Engineer: The target is a regulatory protein from Pseudomonadota. Its site combines an exposed strand, acidic loops and neighbouring helices, and our binder is a 70-residue minibinder.

Target sequence: MRYSPEALMAFVETVSCGSFSAAARRLRKSQSTISTAIAHLEADLGFSLFDRSSRQPVLTEEGKRVLSYVQAILSASDRLDEVALTLSGETEARLTFVLSDTLHPDSLEELMVAV

Starting binder: SPHDRLFKFEVILGKNRVIAKVTLYEKGDDGRFEVQKRMRREVEVRGPSLLDRLRLGLRIARELYREMTQ

Predicted starting complex, target first:
């Protein structure tokens, strides 16, 4: 794959946190490591993902367009890891449930507290 | 409208890992539910029972839900 998983994660976490330093803390890396990974990703893509004139991580138009594709790659990687846990016999249990906020919002909150 | 939102909660319990995921779906323009937001957290654990790991996973899922709905 042309793009490193670390660079993809650095991009998405920076967008999610709204801060380079917060993303670095969440990923347990230095801010310079995050900045370098993103710069390498931008070089590989051939365009900037963030506006270089801003201290805050402001997405370019290209960055906005790419974001959903990067999120899809990382989501697929997460699904692969989960399947691998199951196939290797590491998964002992799985609980899945779907709730609607049309179920009285206070009741949903109370249900989540009870467990 | 709040009637168009679904929250999918997933707790995956491995021998040494607890994974919690929360996915928000909203009805799109075509009337189909589409993913709007995903949050995932994973914790390495050692020693706790399956029940203890389930309780941890559900607590993490609750925290993700709260962060998602702030």
């Amino acid at each position: 794959m042309r793009y490193s998983p670390e660079a993809l994660m650095a991009f998405v976490e920076t967008v999610s946190c709204g801060s380079f330093s917060a993303a670095a803390r969440r990923l347990r890396k230095s801010q310079s490591t995050i900045s370098t990974a993103i710069a390498h990703l931008e070089a590989d893509l051939g365009f900037s993902l963030f506006d270089r004139s801003s201290r805050q991580p402001v997405l370019t138009e290209e960055g906005k367009r790419v974001l959903s594709y990067v999120q899809a790659i990382l989501s697929a990687s997460d699904r692969l890891d989960e399947v691998a846990l199951t196939l290797s016999g590491e998964t002992e249990a799985r609980l899945t449930f779907v709730l609607s906020d049309t179920l009285h919002p206070d009741s949903l909150e109370e249900l989540m507290v009870a467990v | 409208s709040p009637h168009d939102r679904l929250f999918k909660f997933e707790v995956i319990l491995g021998k040494n890992r607890v994974i919690a995921k929360v996915t928000l779906y909203e009805k799109g323009d075509d009337g189909r539910f589409e993913v709007q937001k995903r949050m995932r957290r994973e914790v390495e654990v050692r020693g706790p029972s399956l029940l203890d790991r389930l309780r941890l996973g559900l607590r993490i899922a609750r925290e993700l839900y709260r962060e998602m709905t702030q």

Analyst: All structures and binding outcomes here are computed, not measured. The binder's first strand pairs with the target's strand, from Glu92 to Asp101, while its other strands and its helix meet the surrounding surface. Edited residues are always the binder's, and their contact partners are the target's.

Engineer: What about Leu13→Gln + Lys21→Leu + Leu50→Met + Arg53→His? Leu13 pairs with Glu92 and Ala93, which Leu50 grazes. Lys21 and Arg53 form salt bridges to Glu82 and Glu92.

Analyst: That is predicted to be damaging. Gln13 keeps the pairing, Leu21 meets Asp78 and Met50 meets Ala93, but both bridges vanish, probably a poor trade on an acidic surface.

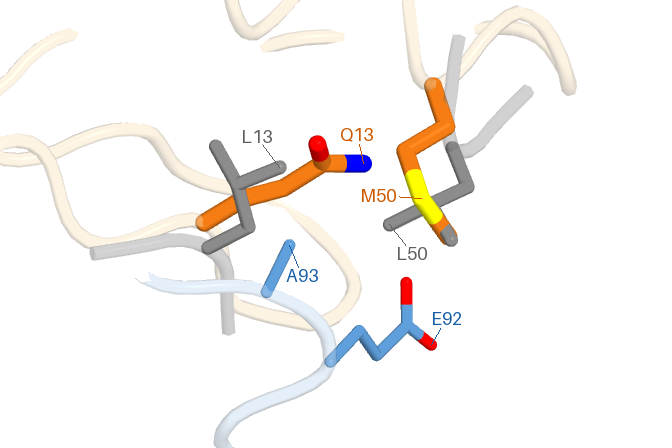
Leu13→Gln and Leu50→Met, old side chains gray and new ones orange, beside target Glu92 and Ala93 in blue. Each close-up shows one of several predicted models, with close polar atoms joined by dashes; some don't hold up in repeat predictions, and the text doesn't count them.

Engineer: And Arg5→His + Val11→Trp + Gly14→Tyr + Ile19→Glu? Arg5 bridges to Asp101, Val11 pairs with Leu95, Gly14 skims Thr91 and Ile19 skims Glu82.

Analyst: The prediction is severely damaging, with no reliable placement of the binder. Crowding along the paired strand is one possible cause.

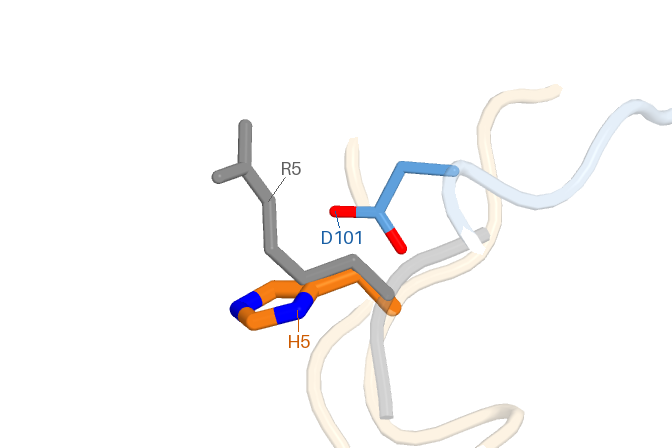
Arg5→His near target Asp101, with the variant laid onto the earlier pose.

Engineer: How does Val11→Leu + Met39→Phe fare? Val11 offers only backbone pairing, and third-strand Met39 has no lasting contact.

Analyst: It is predicted to be advantageous and becomes the working design. Leu11 adds packing against Leu95, while Phe39 settles against Glu13, Ser16, Cys17 and Arg26. Either or both may help by burying more surface.

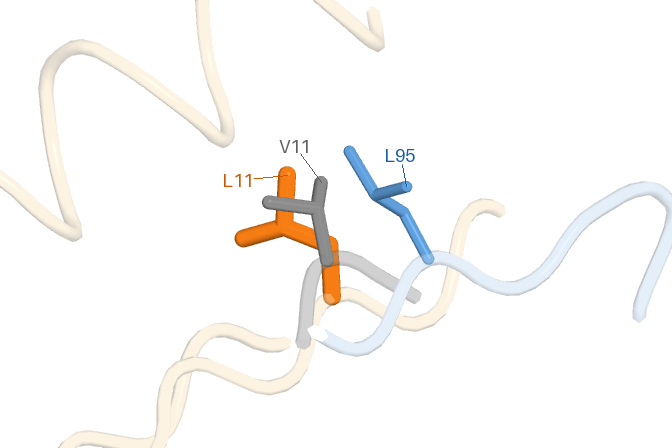
Val11→Leu beside target Leu95.

Engineer: Consider Phe9→Val + Asn16→Gln + Val35→Leu + Leu50→Ser. Phe9 lies against Phe97 and Leu99, Asn16 hydrogen-bonds to Glu90, Val35 touches Gln71 and Leu50 grazes Ala93.

Analyst: This candidate is predicted to be tolerated, with little change, and is not carried forward. Val9 loses Leu99 but still pairs and packs with Phe97, and Gln16 keeps a backbone bond to Glu90, which may suffice.

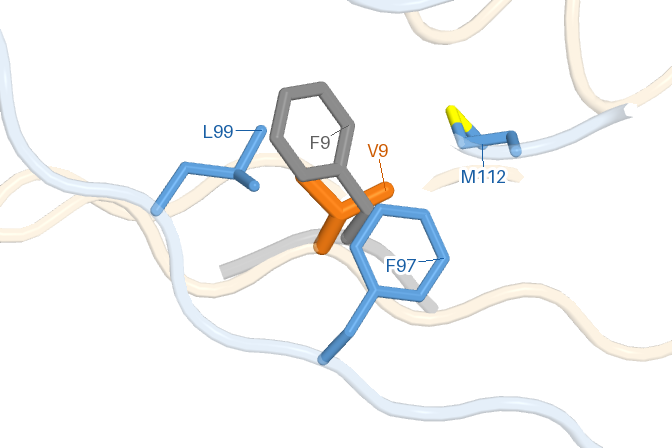
Phe9→Val with target Phe97, Leu99 and Met112.

Engineer: What of Ile12→Pro + Glu67→Ser? First-strand Ile12 rests on Glu82 and Thr91, and helical Glu67 bridges to Arg26.

Analyst: The predicted effect is strongly damaging. Pro12 keeps only Glu82, Ser67 hydrogen-bonds to Arg26, and the binder's loop loses bonds to Glu90. Proline lacks a backbone NH and may distort the strand.

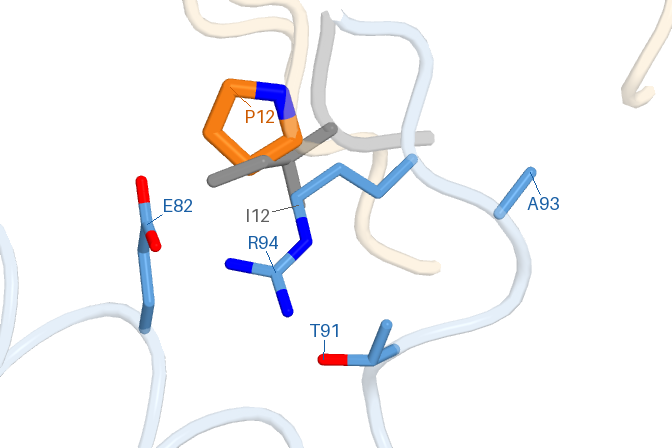
Ile12→Pro with target Glu82 and Thr91.

Engineer: Suppose we take Arg5→Glu + Phe9→Ile + Gly14→Leu + Arg53→Trp. The arginines bridge to Asp101 and Glu92, Phe9 covers Phe97, and Gly14 skims Thr91.

Analyst: That is predicted to be very damaging. Ile9 reaches Leu108 and Leu14 meets Leu85, but both bridges go and Glu5 faces the like-charged Asp101. The extra packing apparently cannot compensate.

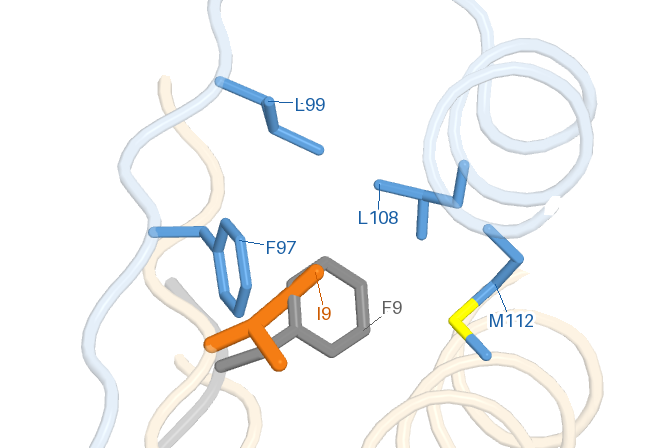
Phe9→Ile among target Phe97, Leu99 and Leu108.

Engineer: And Leu6→Phe + Gly14→Asn + Arg38→Thr + Ala61→Gly? Leu6 touches Val98 and Ser100, and Arg38 engages Val12, Ser16 and Asp78. Gly14 brushes Thr91, and Ala61 brushes Met112.

Analyst: It is expected to be severely damaging. Asn14 bonds to Thr91, but Phe6 loses Ser100 and Thr38 gives up the arginine's contacts. Threonine is probably too short, and glycine may loosen the helix.

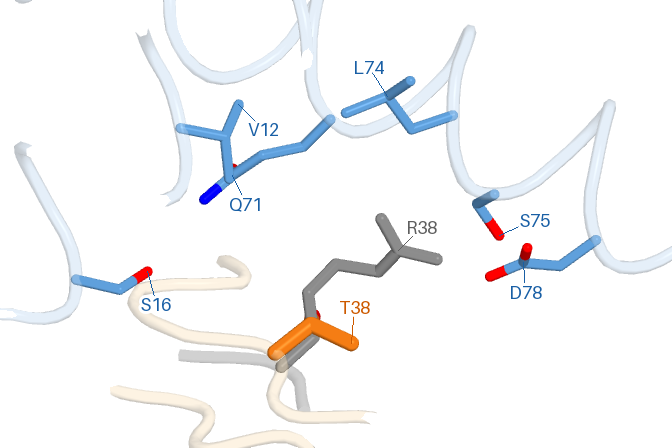
Arg38→Thr with target Val12, Ser16 and Asp78.

Engineer: How about Leu6→Phe + Phe39→Met + Arg40→His + Arg66→Ser? Leu6 touches Val98 and Ser100, and Phe39 covers the Cys17 patch. Arg40 bridges to Asp78 and Asp81, and Arg66 to Glu109.

Analyst: Together they are predicted to be highly damaging. Phe6 keeps only Val98, Met39 only Arg26, and those bridges disappear. Lost packing and lost charge pairing likely both contribute.

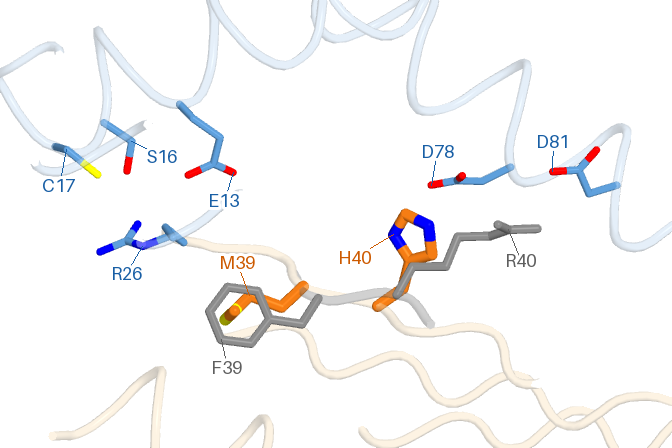
Phe39→Met and Arg40→His with target Cys17, Arg26, Asp78 and Asp81.

Engineer: Take Arg5→Lys + Phe7→Tyr + Ile12→Leu + Gln36→Ser. Arg5 and Phe7 contact Asp101, Ile12 rests on Glu82 and Thr91, and Gln36 grazes Gln71.

Analyst: This is predicted to be advantageous, and all four edits enter the working design. Leu12 additionally reaches Leu85, a plausible but unisolated source of the gain. Lys5 and Tyr7 keep their backbone pairing, although the Asp101 salt bridge goes.

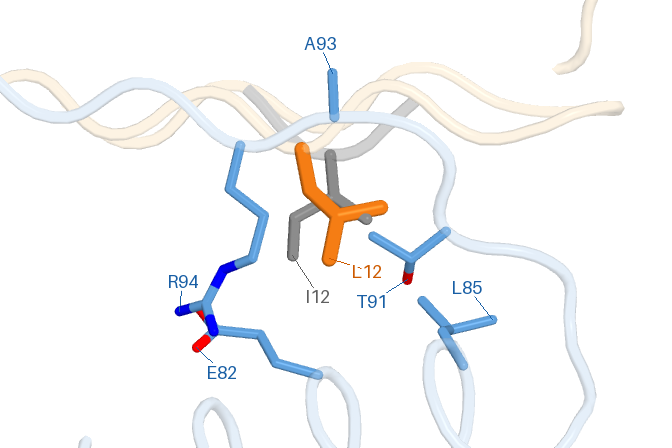
Ile12→Leu with target Glu82, Leu85 and Thr91.

Engineer: What about Asn16→Ser + Leu58→Phe? Asn16 bonds to Glu90, and helical Leu58 touches Phe97.

Analyst: The pair is predicted to be tolerated, without real change, so the working design stands. Ser16 preserves the bonds, and Phe58 adds Val115 to no evident benefit.

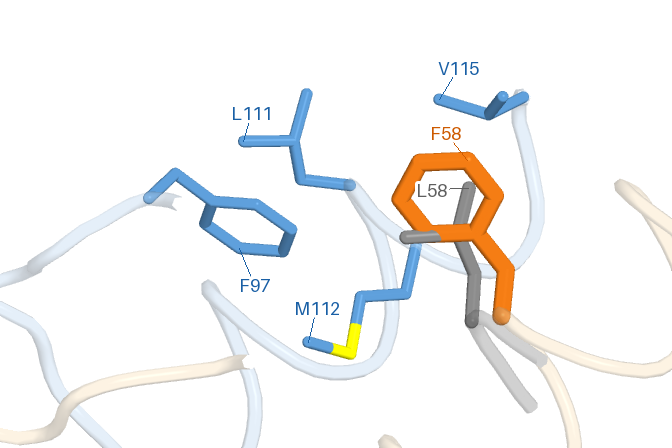
Leu58→Phe near target Phe97 and Val115.

Engineer: And Leu6→Gln + Arg38→Tyr? Leu6 lies over Val98 and Ser100, while Arg38 bonds to Ser16 and bridges to Asp78.

Analyst: The prediction is damaging. Gln6 loses Ser100, and Tyr38 offers only a hydrogen bond to Asp78, perhaps a weak substitute for a charge pair.

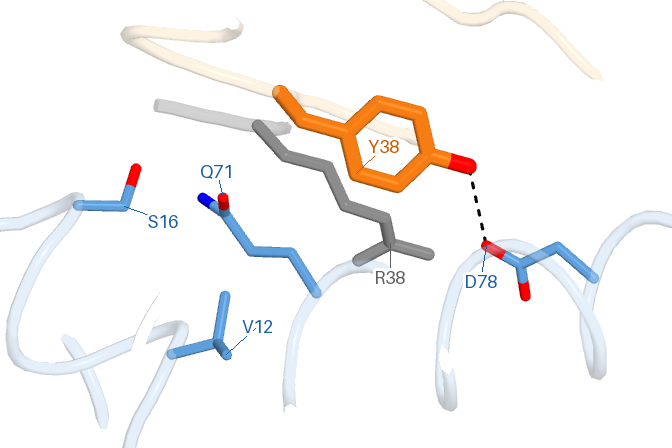
Arg38→Tyr with target Ser16 and Asp78.

Engineer: Consider Gly14→Arg + Lys21→Arg. Gly14 skims Glu90 through Glu92, and second-strand Lys21 bridges to Asp78.

Analyst: That is predicted to be strongly damaging. Arg21 keeps the bridge and Arg14 meets Leu85, but binder Lys15 loses bonds to Gly89 and Glu90. A side chain at position 14 may displace the binder's adjoining loop.

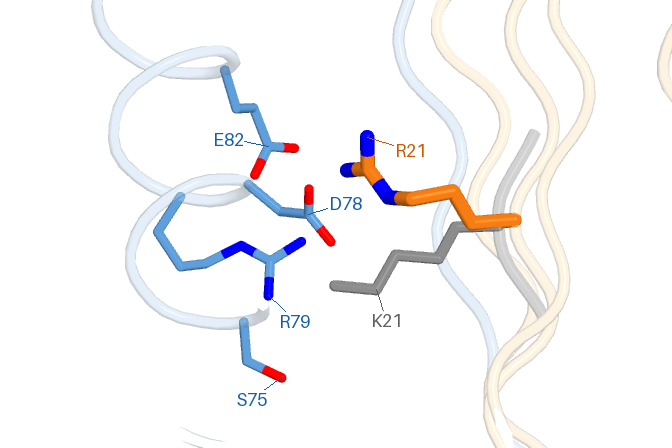
Lys21→Arg near target Asp78, Arg79 and Glu82.

Engineer: What of Phe9→Val + Lys15→Asn + Asn16→Pro + Arg53→Phe? Phe9 touches Phe97, Leu99 and Leu108. Lys15 bonds to Gly89 and Glu90, Asn16 to Glu90, and Arg53 bridges to Glu92.

Analyst: The combination is predicted to be very damaging. Val9 keeps only Phe97, the loop sheds most of its hydrogen bonds, and Phe53 cannot form a salt bridge. Since Val9 is tolerated in an earlier candidate, the other edits are likelier causes.

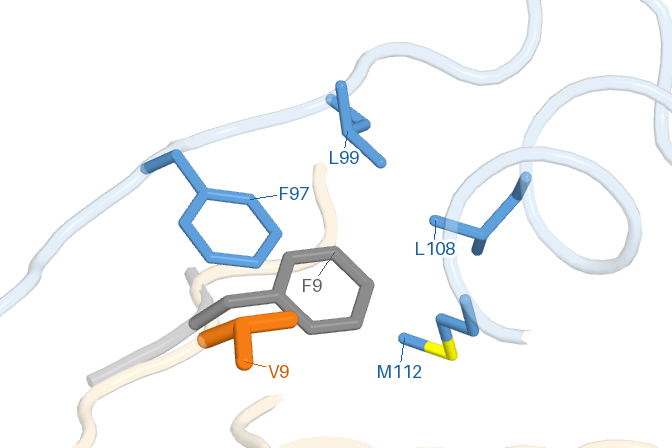
Phe9→Val with target Phe97, Leu99 and Leu108.

Engineer: How does Val35→Gln + Arg41→Leu + Arg62→Leu + Tyr65→Phe fare? Val35 touches Gln71, Arg41 sits near Arg26, Arg62 grazes Glu109, and Tyr65 rests on Pro105.

Analyst: It is predicted to be advantageous and becomes the working design. Gln35 bonds to Ser75, Leu62 meets Glu109 and Met112, and Phe65 adds Leu108. Better helix packing may help, as may removing the repulsion at position 41.

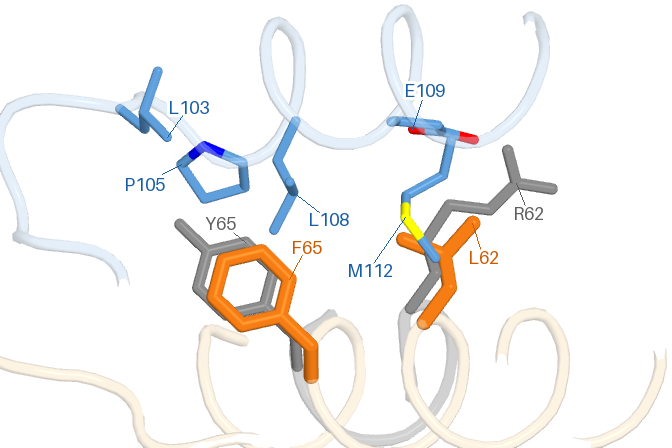
Arg62→Leu and Tyr65→Phe with target Pro105, Leu108, Glu109 and Met112.

Engineer: Take Leu6→Lys + Leu12→Pro + Leu62→Ile + Glu67→Asp. The leucines' partners include Val98, Leu85 and Met112 respectively, and Glu67 bridges to Arg26.

Analyst: Severely damaging is the prediction, and no dependable bound arrangement emerges. Strand disruption by proline would fit both Pro12 candidates, though neither isolates it.

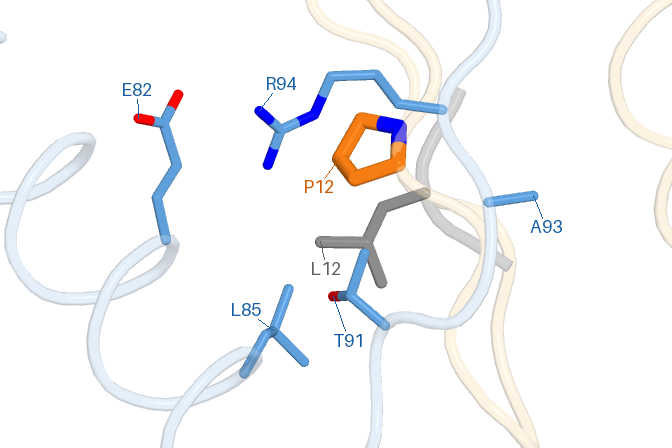
Leu12→Pro with target Glu82, Leu85 and Thr91.

Engineer: And Leu6→Trp + Tyr7→Trp + Phe9→Trp + Phe39→Asp? The first three line the target's strand from Phe97 to Ser100, and Phe39 covers the Cys17 patch.

Analyst: This is predicted to be highly damaging. Trp7 and Trp9 add packing, but binder Lys5 loses its pairing with Asp101, suggesting that bulk lifts the strand's end. Asp39 bridges to Arg26 but abandons the ring's packing and sits near the like-charged Glu13.

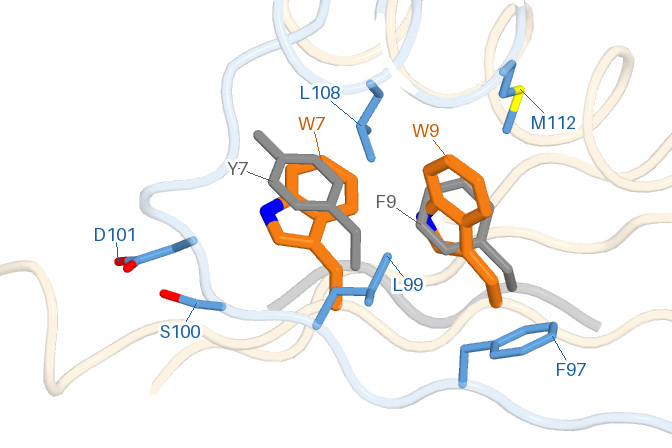
Phe9→Trp and Tyr7→Trp with target Phe97, Leu99, Asp101 and Leu108.

Engineer: What about Phe9→Trp + Gly14→Arg? Phe9 lies on Phe97 and Leu99, and Gly14 brushes Thr91.

Analyst: It is expected to be strongly damaging. With no trustworthy pose, contacts cannot explain it, though each edit also appears in another poorly faring candidate.

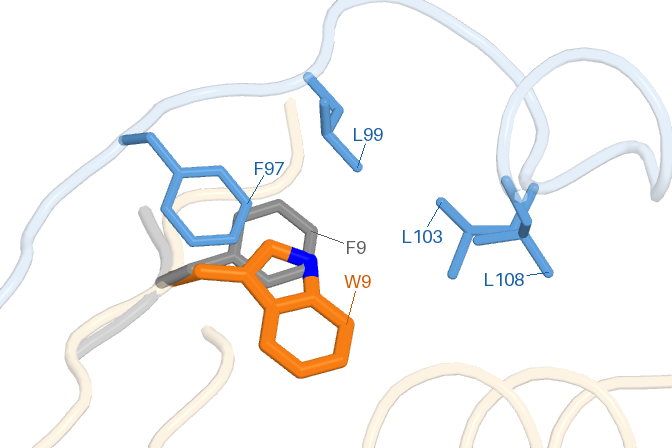
Phe9→Trp near target Phe97 and Leu99.

Engineer: Consider Asp4→Ser + Lys5→Arg + Glu10→Asp + Arg66→Tyr. Asp4 and Lys5 bond to Asp101, Glu10 bridges to Arg79, and Arg66 to Glu109.

Analyst: These are predicted to be tolerated, with no clear change, and are not kept. Ser4 bonds to Asp101 without charge repulsion and Asp10 bonds to Thr96, perhaps offsetting the lost bridges.

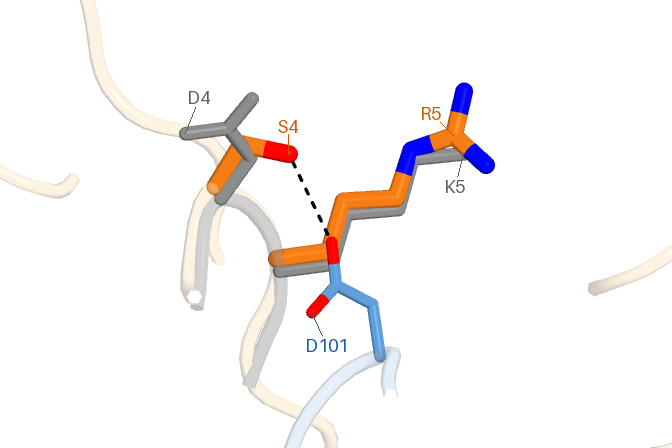
Lys5→Arg and Asp4→Ser beside target Asp101.

Engineer: Which design comes out best overall?

Analyst: The working design carrying Arg5→Lys + Phe7→Tyr + Val11→Leu + Ile12→Leu + Val35→Gln + Gln36→Ser + Met39→Phe + Arg41→Leu + Arg62→Leu + Tyr65→Phe. It is predicted to be far better than the start, with a confidently modelled interface.

Final binder: SPHDKLYKFELLLGKNRVIAKVTLYEKGDDGRFEQSKRFRLEVEVRGPSLLDRLRLGLRIALELFREMTQ

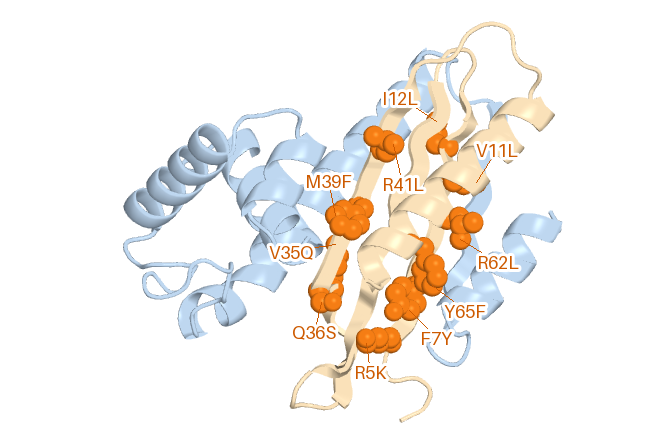
The final complex, with the target pale blue, the binder pale orange and side chains that differ from the start as orange spheres.

Engineer: So what does this target want from a binder?

Analyst: The predictions favor an unbroken paired strand across binder positions 5 to 13, with leucines at 6, 11 and 12 and a hydrophobic residue at 9, where phenylalanine and valine both serve. They favor glycine at 14, followed by a polar loop that bonds to target Gly89 and Glu90.

Around that strand, they favor positive side chains at binder positions 21, 38, 40 and 53, facing the target's acids. They also favor an aromatic ring at 39 and nonpolar helix residues at 62 and 65.

They disfavor proline in the strand or loop, any tested side chain at 14, clustered tryptophans, and added negative charge beside target Asp101 or Glu13. Because the edits come in groups, each single-position preference remains an inference.